# Side-chain swaps in a minibinder against a CesT family chaperone

Target, a CesT family type III secretion system chaperone from Arsenophonus: MRDEFAAQLTLLYENIGLQLPINFNQIDFSIRVDGKFSVRLIEYPVGRLVLCTVLQTISQEKILELMKFNLINHQMHQPVLAISDDKQLVIWQGFTDMVFSEKNLIGRFDEFVQFSELMLEIIA

Starting minibinder, 82 residues: RNFEPKEPDVSEIFEAEEVPLNDEGDIALIRYVRDKDGKEMWVVNFYRKNKDGSYDIYAQIFVDPDEYTLEELKALSLEYAN

The site had two parts. The binder's first strand paired with the target strand around Arg32, placing binder Phe3 among hydrophobic side chains. The binder's fifth strand and helix met a target loop running from Leu18 to Asp28, with Phe24 near its middle.

All structures were predicted, and the binding outcomes were computed from their interfaces rather than measured. Each round altered the best design so far, called the reference.

## The backbone pairings and the target loop

Round 1 changed binder Asn2 to Lys and Tyr58 to Phe. Their backbones had hydrogen-bonded to target Asp34 and Gln19, respectively, and Tyr58 also lay against Gln19. The pair was predicted to preserve affinity, and the reference stayed. The contacts persisted, probably because they needed neither the asparagine amide nor the tyrosine hydroxyl.

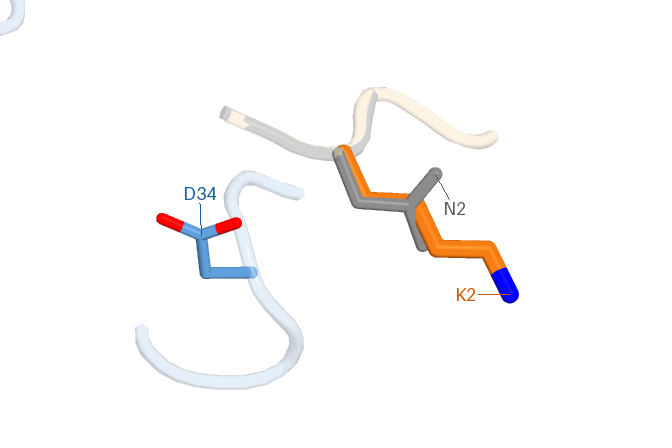
Binder Asn2 to Lys beside target Asp34, with the old side chain gray, the new one orange and the target blue. The close-ups each come from a single predicted structure, whose polar contacts are dashed; the description keeps to bonds found in a majority of the models.

Round 2 changed binder Phe62 to Ile in the fifth strand, where the old residue paired backbones with target Ile27 and touched Ile27 and Asp28. The predicted binding outlook was strongly positive, and this became the reference. Ile62 kept those contacts. Elsewhere, binder Lys6 gained a backbone bond to target Ser30 and contact with Ser38, while binder Val63 left target Phe24. A smaller aliphatic side chain may have let the binder settle better across the site.

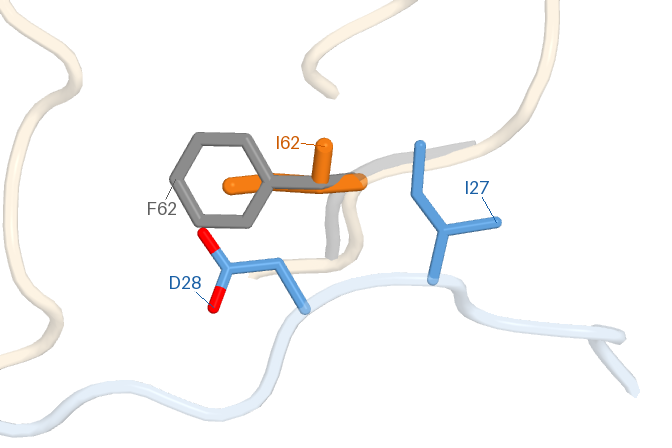
Binder Phe62 to Ile beside target Ile27 and Asp28.

Round 3 changed binder Ile62 to Val, beside target Ile27 and Asp28, and binder Leu73 to Ala, where the helix rested on target Phe24. The variant was modelled as a far weaker binder than the reference and was dropped. Val62 only grazed target Gln26, and Ala73 had no lasting contact. Shortening both side chains probably removed too much hydrophobic support from the loop.

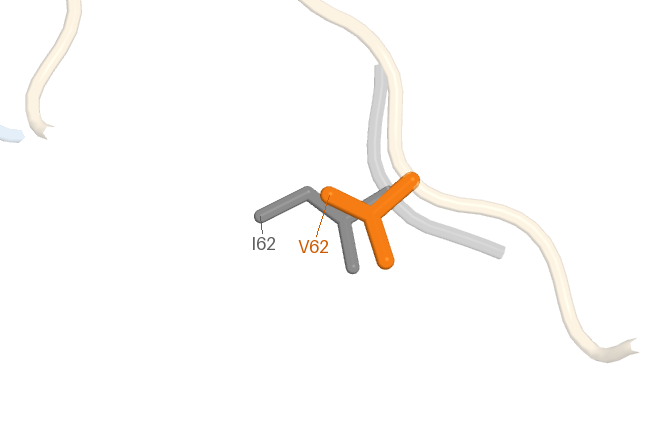
Binder Ile62 to Val, with the old binder overlaid on the new pose and no target residue near enough to draw.

Round 4 changed binder Ile62 to Tyr, again at target Ile27 and Asp28, and binder Glu67 to Tyr, replacing a loop residue hydrogen-bonded to target Asn25. The variant was expected to fall far short of the reference in binding. It could not be placed reliably on the target, so no contacts explained the loss.

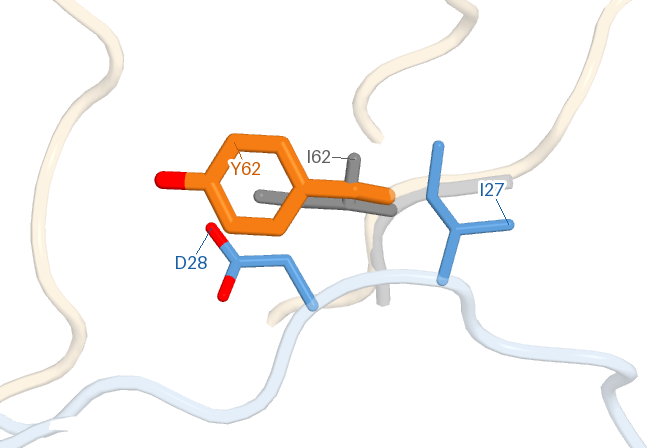
Binder Ile62 to Tyr with target Ile27 and Asp28.

## The helix and nearby loop

Round 5 changed binder Asn2 to Lys, at the backbone link to target Asp34, and binder Tyr80 to Phe in the helix. Tyr80 had hydrogen-bonded to target Gln19 and leaned on Pro21. Predicted affinity was neither gained nor lost, and the reference stood. Lys2 kept the link and Phe80 kept the proline contact, suggesting that the hydroxyl's bond added little.

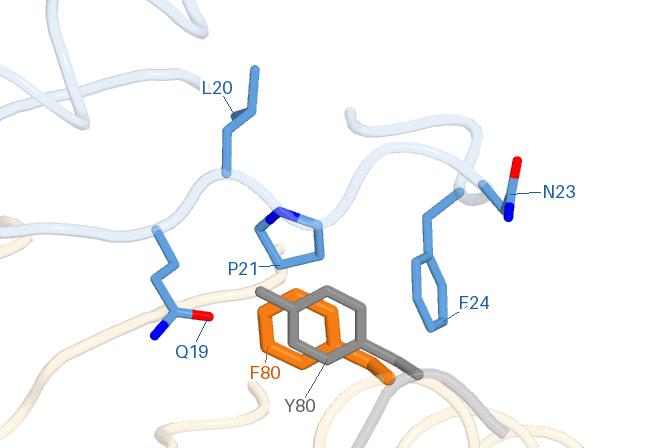
Binder Tyr80 to Phe among target Gln19, Leu20, Pro21, Asn23 and Phe24.

Round 6 changed binder Lys39 to Ala and Tyr68 to Ala. Lys39, in the fourth strand, had brushed target Ile27; loop residue Tyr68 had covered target Asn25 and hydrogen-bonded to its backbone. The variant was predicted to bind far worse and was set aside. Neither alanine held a contact, binder Ile61 left target Gln26, and binder Ile62 lost its bond to target Ile27 and contact with Asp28. Together the swaps apparently loosened the neighbouring strand.

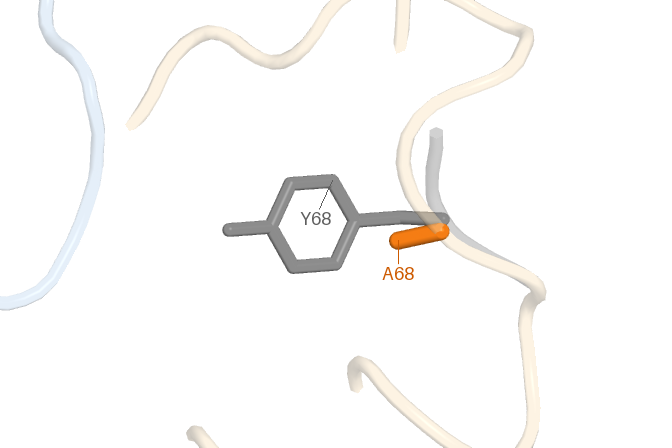
Binder Tyr68 to Ala, with the old binder superimposed on the new pose and no target residue within drawing range.

## The first strand and outlying contacts

Round 7 changed binder Glu4 to Val and Tyr80 to Phe. Glu4 had paired backbones with target Arg32 and lain against it, while Tyr80 met target Gln19 and Pro21. The pair was predicted to enhance affinity, and both swaps entered the reference. Val4 kept the Arg32 contacts, and Phe80 stayed on Pro21 without the hydrogen bond. Valine's preference for strands may have steadied the pairing, though neither swap was tried alone.

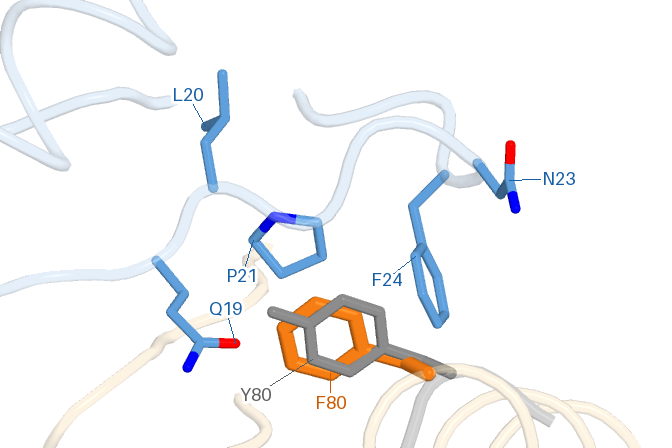
Binder Tyr80 to Phe near target Gln19, Pro21 and Phe24.

Round 8 changed binder Val4 to Asp, opposite target Arg32. The computed binding outlook was strongly negative, so valine stayed. Asp4 kept the backbone bond but no longer lay against the arginine, and new contacts along the target loop did not compensate. Aspartate's poor fit to strands and the lost packing probably outweighed any charge attraction.

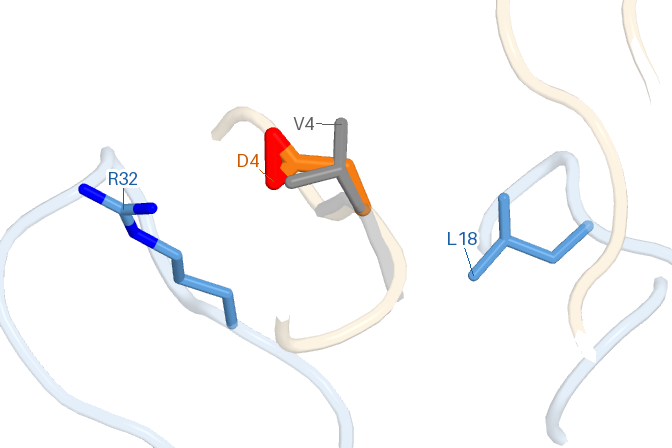
Binder Val4 to Asp beside target Leu18 and Arg32.

Round 9 changed binder Pro5 to Thr and Asp64 to Leu. Pro5 had rested on target Leu18, and loop residue Asp64 had skimmed target Ile27. The variant was modelled as a much weaker binder and was dropped. Its placement was too uncertain to show why.

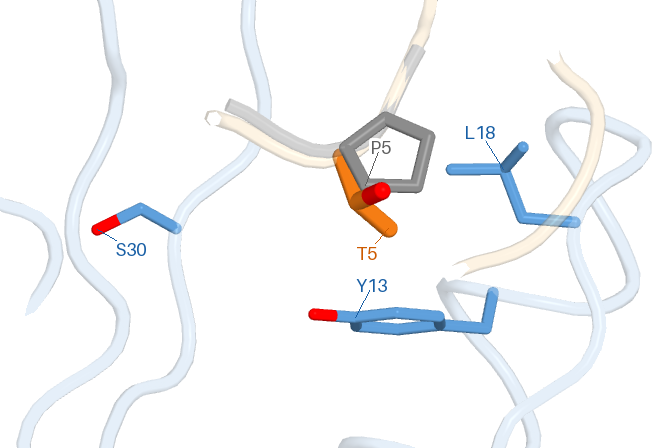
Binder Pro5 to Thr with target Tyr13, Leu18 and Ser30.

## Along the target loop from Leu18 to Asp28

Round 10 changed binder Lys39 to His, at the fringe of target Ile27, and binder Tyr58 to Leu, where the fifth strand met target Gln19. The variant was expected to fall well below the reference in binding and was not kept. His39 made no stable contact, and Leu58 retained only the backbone bond. Other contacts appeared along the loop, leaving so large a loss poorly explained.

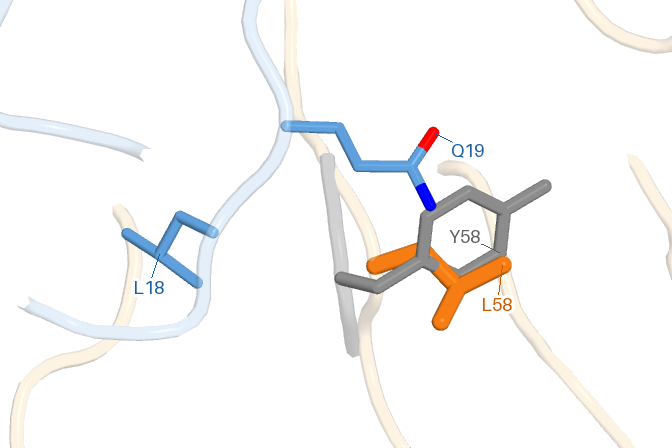
Binder Tyr58 to Leu beside target Leu18 and Gln19.

Round 11 changed binder Tyr58 to Phe, at target Gln19, and binder Leu76 to Lys, where the helix touched target Phe24. Computed affinity neither rose nor fell appreciably, and the reference remained. Phe58 kept its contacts, while Lys76 still touched Phe24 and added hydrogen bonds to target Asn23. Lysine's hydrocarbon stem may have stood in for leucine.

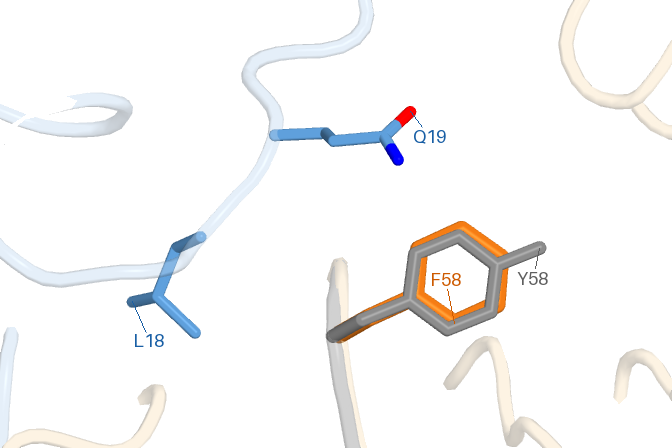
Binder Tyr58 to Phe beside target Leu18 and Gln19.

Round 12 changed binder Ile61 to Ala and Ile62 to Leu. The former had touched target Pro21, Phe24 and Gln26, the latter target Ile27 and Asp28. The variant was predicted to bind better and became the reference. Ala61 kept the same partners, and Leu62 held Ile27 but released Asp28. Binder Phe46 and Val63 now reached target Phe24, and binder Leu76 made a backbone bond to target Asn23. The pair may have let the loop nestle closer.

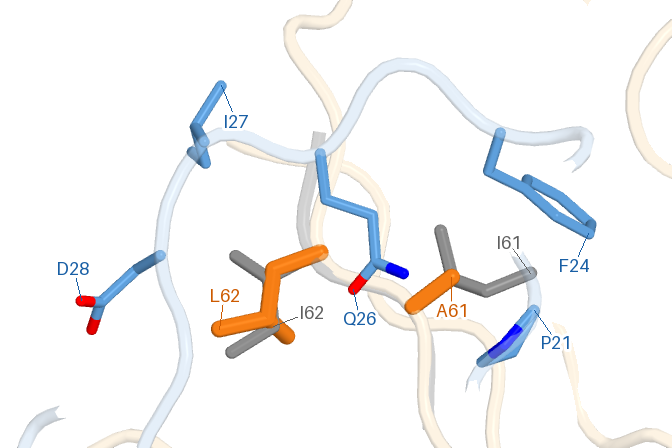
Binder Ile61 to Ala and Ile62 to Leu with target Pro21, Phe24, Gln26, Ile27 and Asp28.

Round 13 changed binder Pro5 to Met and Phe46 to Tyr, whose old side chains touched target Leu18 and Phe24, respectively. The pair was predicted to reduce affinity sharply and was dropped. Both contacts survived, and Met5 also reached target Tyr13, but binder Arg1 and Leu76 lost packing against target Asp34 and Asn23. Losing proline's rigidity or adding a hydroxyl to a hydrophobic patch could each have been costly.

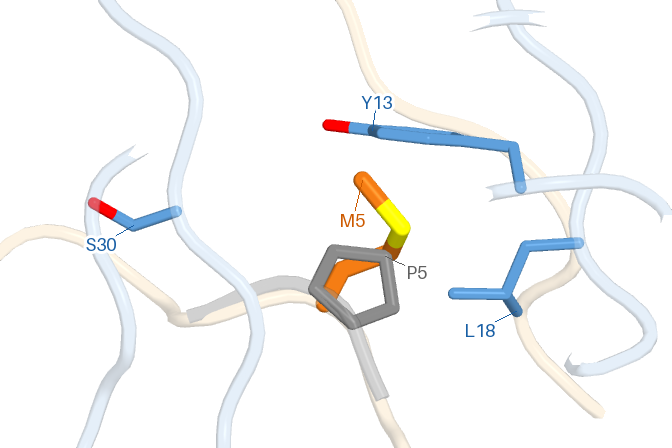
Binder Pro5 to Met with target Tyr13, Leu18 and Ser30.

Round 14 changed binder Tyr58 to Gly, removing the ring that lay on target Gln19. The predicted binding outlook was neutral, and tyrosine stayed. Gly58 kept the backbone bond, so the ring seemed dispensable here. Round 10's loss therefore more likely reflected His39 or something particular to Leu58.

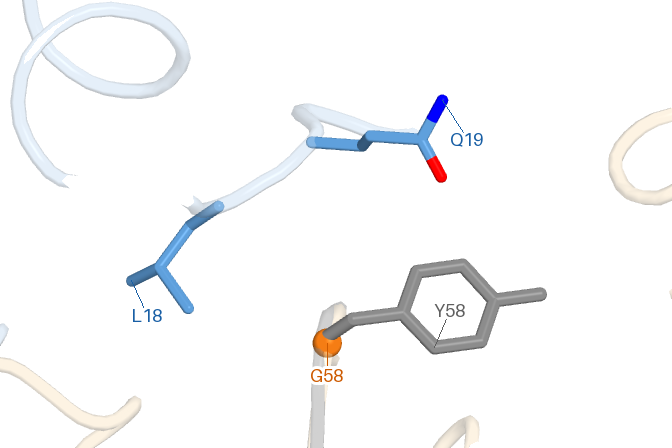
Binder Tyr58 to Gly beside target Leu18 and Gln19.

Round 15 changed binder Val63 to Ile and Ser77 to Val. Val63 had pressed on target Phe24, which helix residue Ser77 scarcely reached. The variant was modelled as an equivalent binder, and the reference held. Ile63 stayed on Phe24 and Val77 remained marginal, so the extra hydrocarbon apparently found little more to cover.

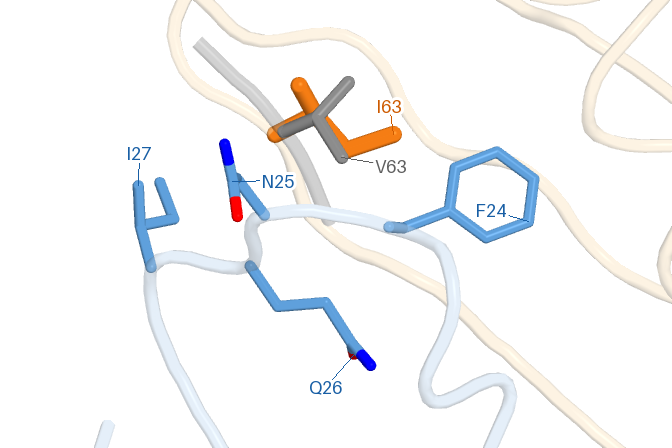
Binder Val63 to Ile with target Phe24, Asn25, Gln26 and Ile27.

## The binder's amino terminus

Round 16 changed binder Asn2 to Glu, at the backbone link to target Asp34. The variant was expected to equal the reference in binding and was not adopted. The backbone bonds persisted, as they had with lysine, suggesting that side-chain charge mattered little here.

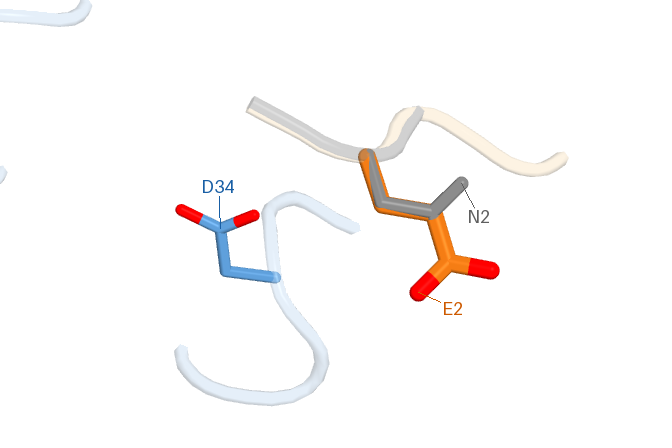
Binder Asn2 to Glu beside target Asp34.

Round 17 changed binder Phe3 to Ile and Pro5 to Lys. Phe3 had sat among target Ile16, Ile31, Val33 and Phe109, and Pro5 on target Leu18. Much predicted affinity was lost, and the reference stayed. Ile3 no longer reached Phe109, and Lys5 traded Leu18 for target Tyr13. An underfilled pocket, a looser strand or both may have been responsible.

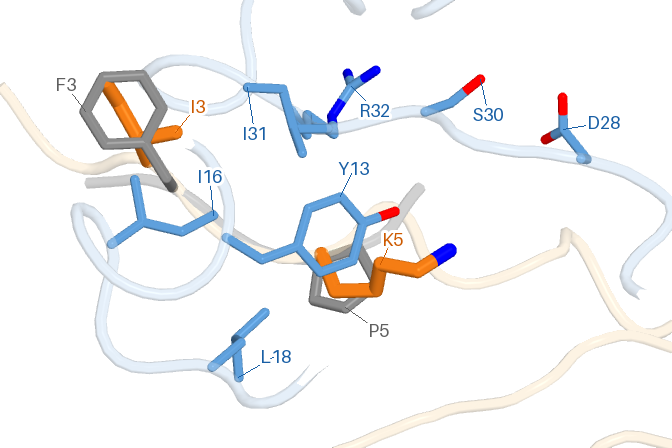
Binder Phe3 to Ile and Pro5 to Lys near target Tyr13, Ile16, Leu18 and Ile31.

Round 18 changed only binder Pro5 to Ile, over target Leu18. The variant was predicted to bind worse, so proline stayed. Ile5 still touched Leu18; binder Phe3 gained target Val113, while binder Leu62 lost its packing on target Ile27. Proline's ring probably supplied a backbone shape that hydrophobicity alone could not replace.

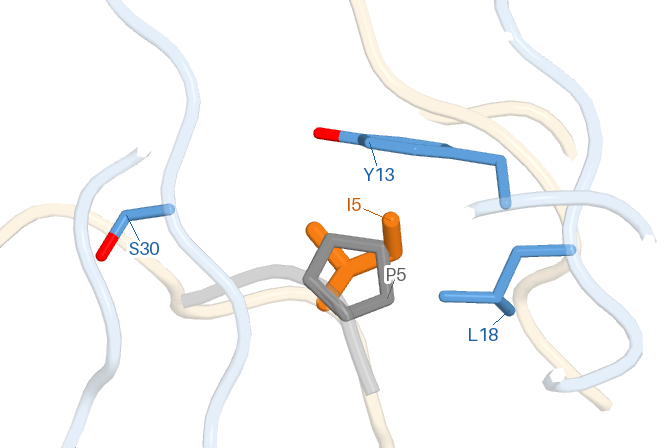
Binder Pro5 to Ile with target Tyr13, Leu18 and Ser30.

## The whole interface

The best design came from round 12 and was predicted to bind far better than the start, with a confidently modelled interface. It carried Glu4 to Val, Ile61 to Ala, Phe62 to Leu and Tyr80 to Phe.

Final sequence: RNFVPKEPDVSEIFEAEEVPLNDEGDIALIRYVRDKDGKEMWVVNFYRKNKDGSYDIYAQALVDPDEYTLEELKALSLEFAN

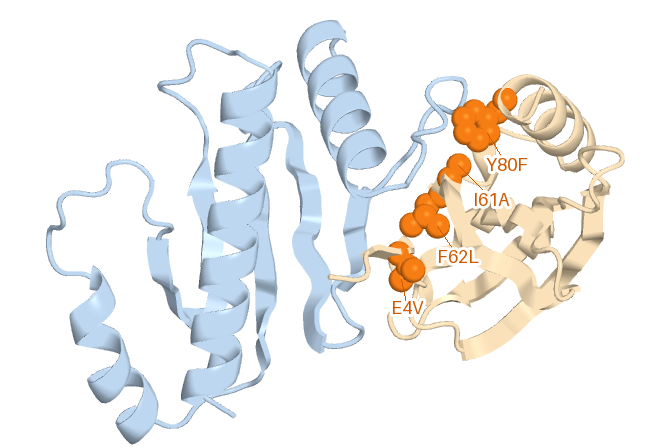
The final complex, with the target pale blue, the binder pale orange and side chains that differ from the start as orange spheres.

Along the first strand, the predictions favored backbone pairing with target Ser30, Arg32 and Asp34. The preferred arrangement put aromatic binder Phe3 in the hydrophobic pocket, strand-forming Val4 against target Arg32 and rigid Pro5 on target Leu18. Binder Arg1 formed a salt bridge with target Glu117 but was never varied.

At the loop, they favored surrounding target Pro21 and Phe24 with hydrophobic binder residues Phe46, Val63, Leu73, Leu76 and Phe80. A medium aliphatic side chain suited binder position 62, either isoleucine or leucine alongside a small Ala61, while binder Glu67 and Tyr68 hydrogen-bonded to target Asn25. Binder position 2 accepted either charge, and position 58 accepted phenylalanine or glycine.

The predictions disfavored aspartate at binder position 4 and every variant that replaced Pro5. They also argued against shortening binder positions 62 and 73 together, putting tyrosines at 62 and 67, or replacing Phe3, Lys39, Phe46 or Tyr68, though these cautions rested only on paired swaps.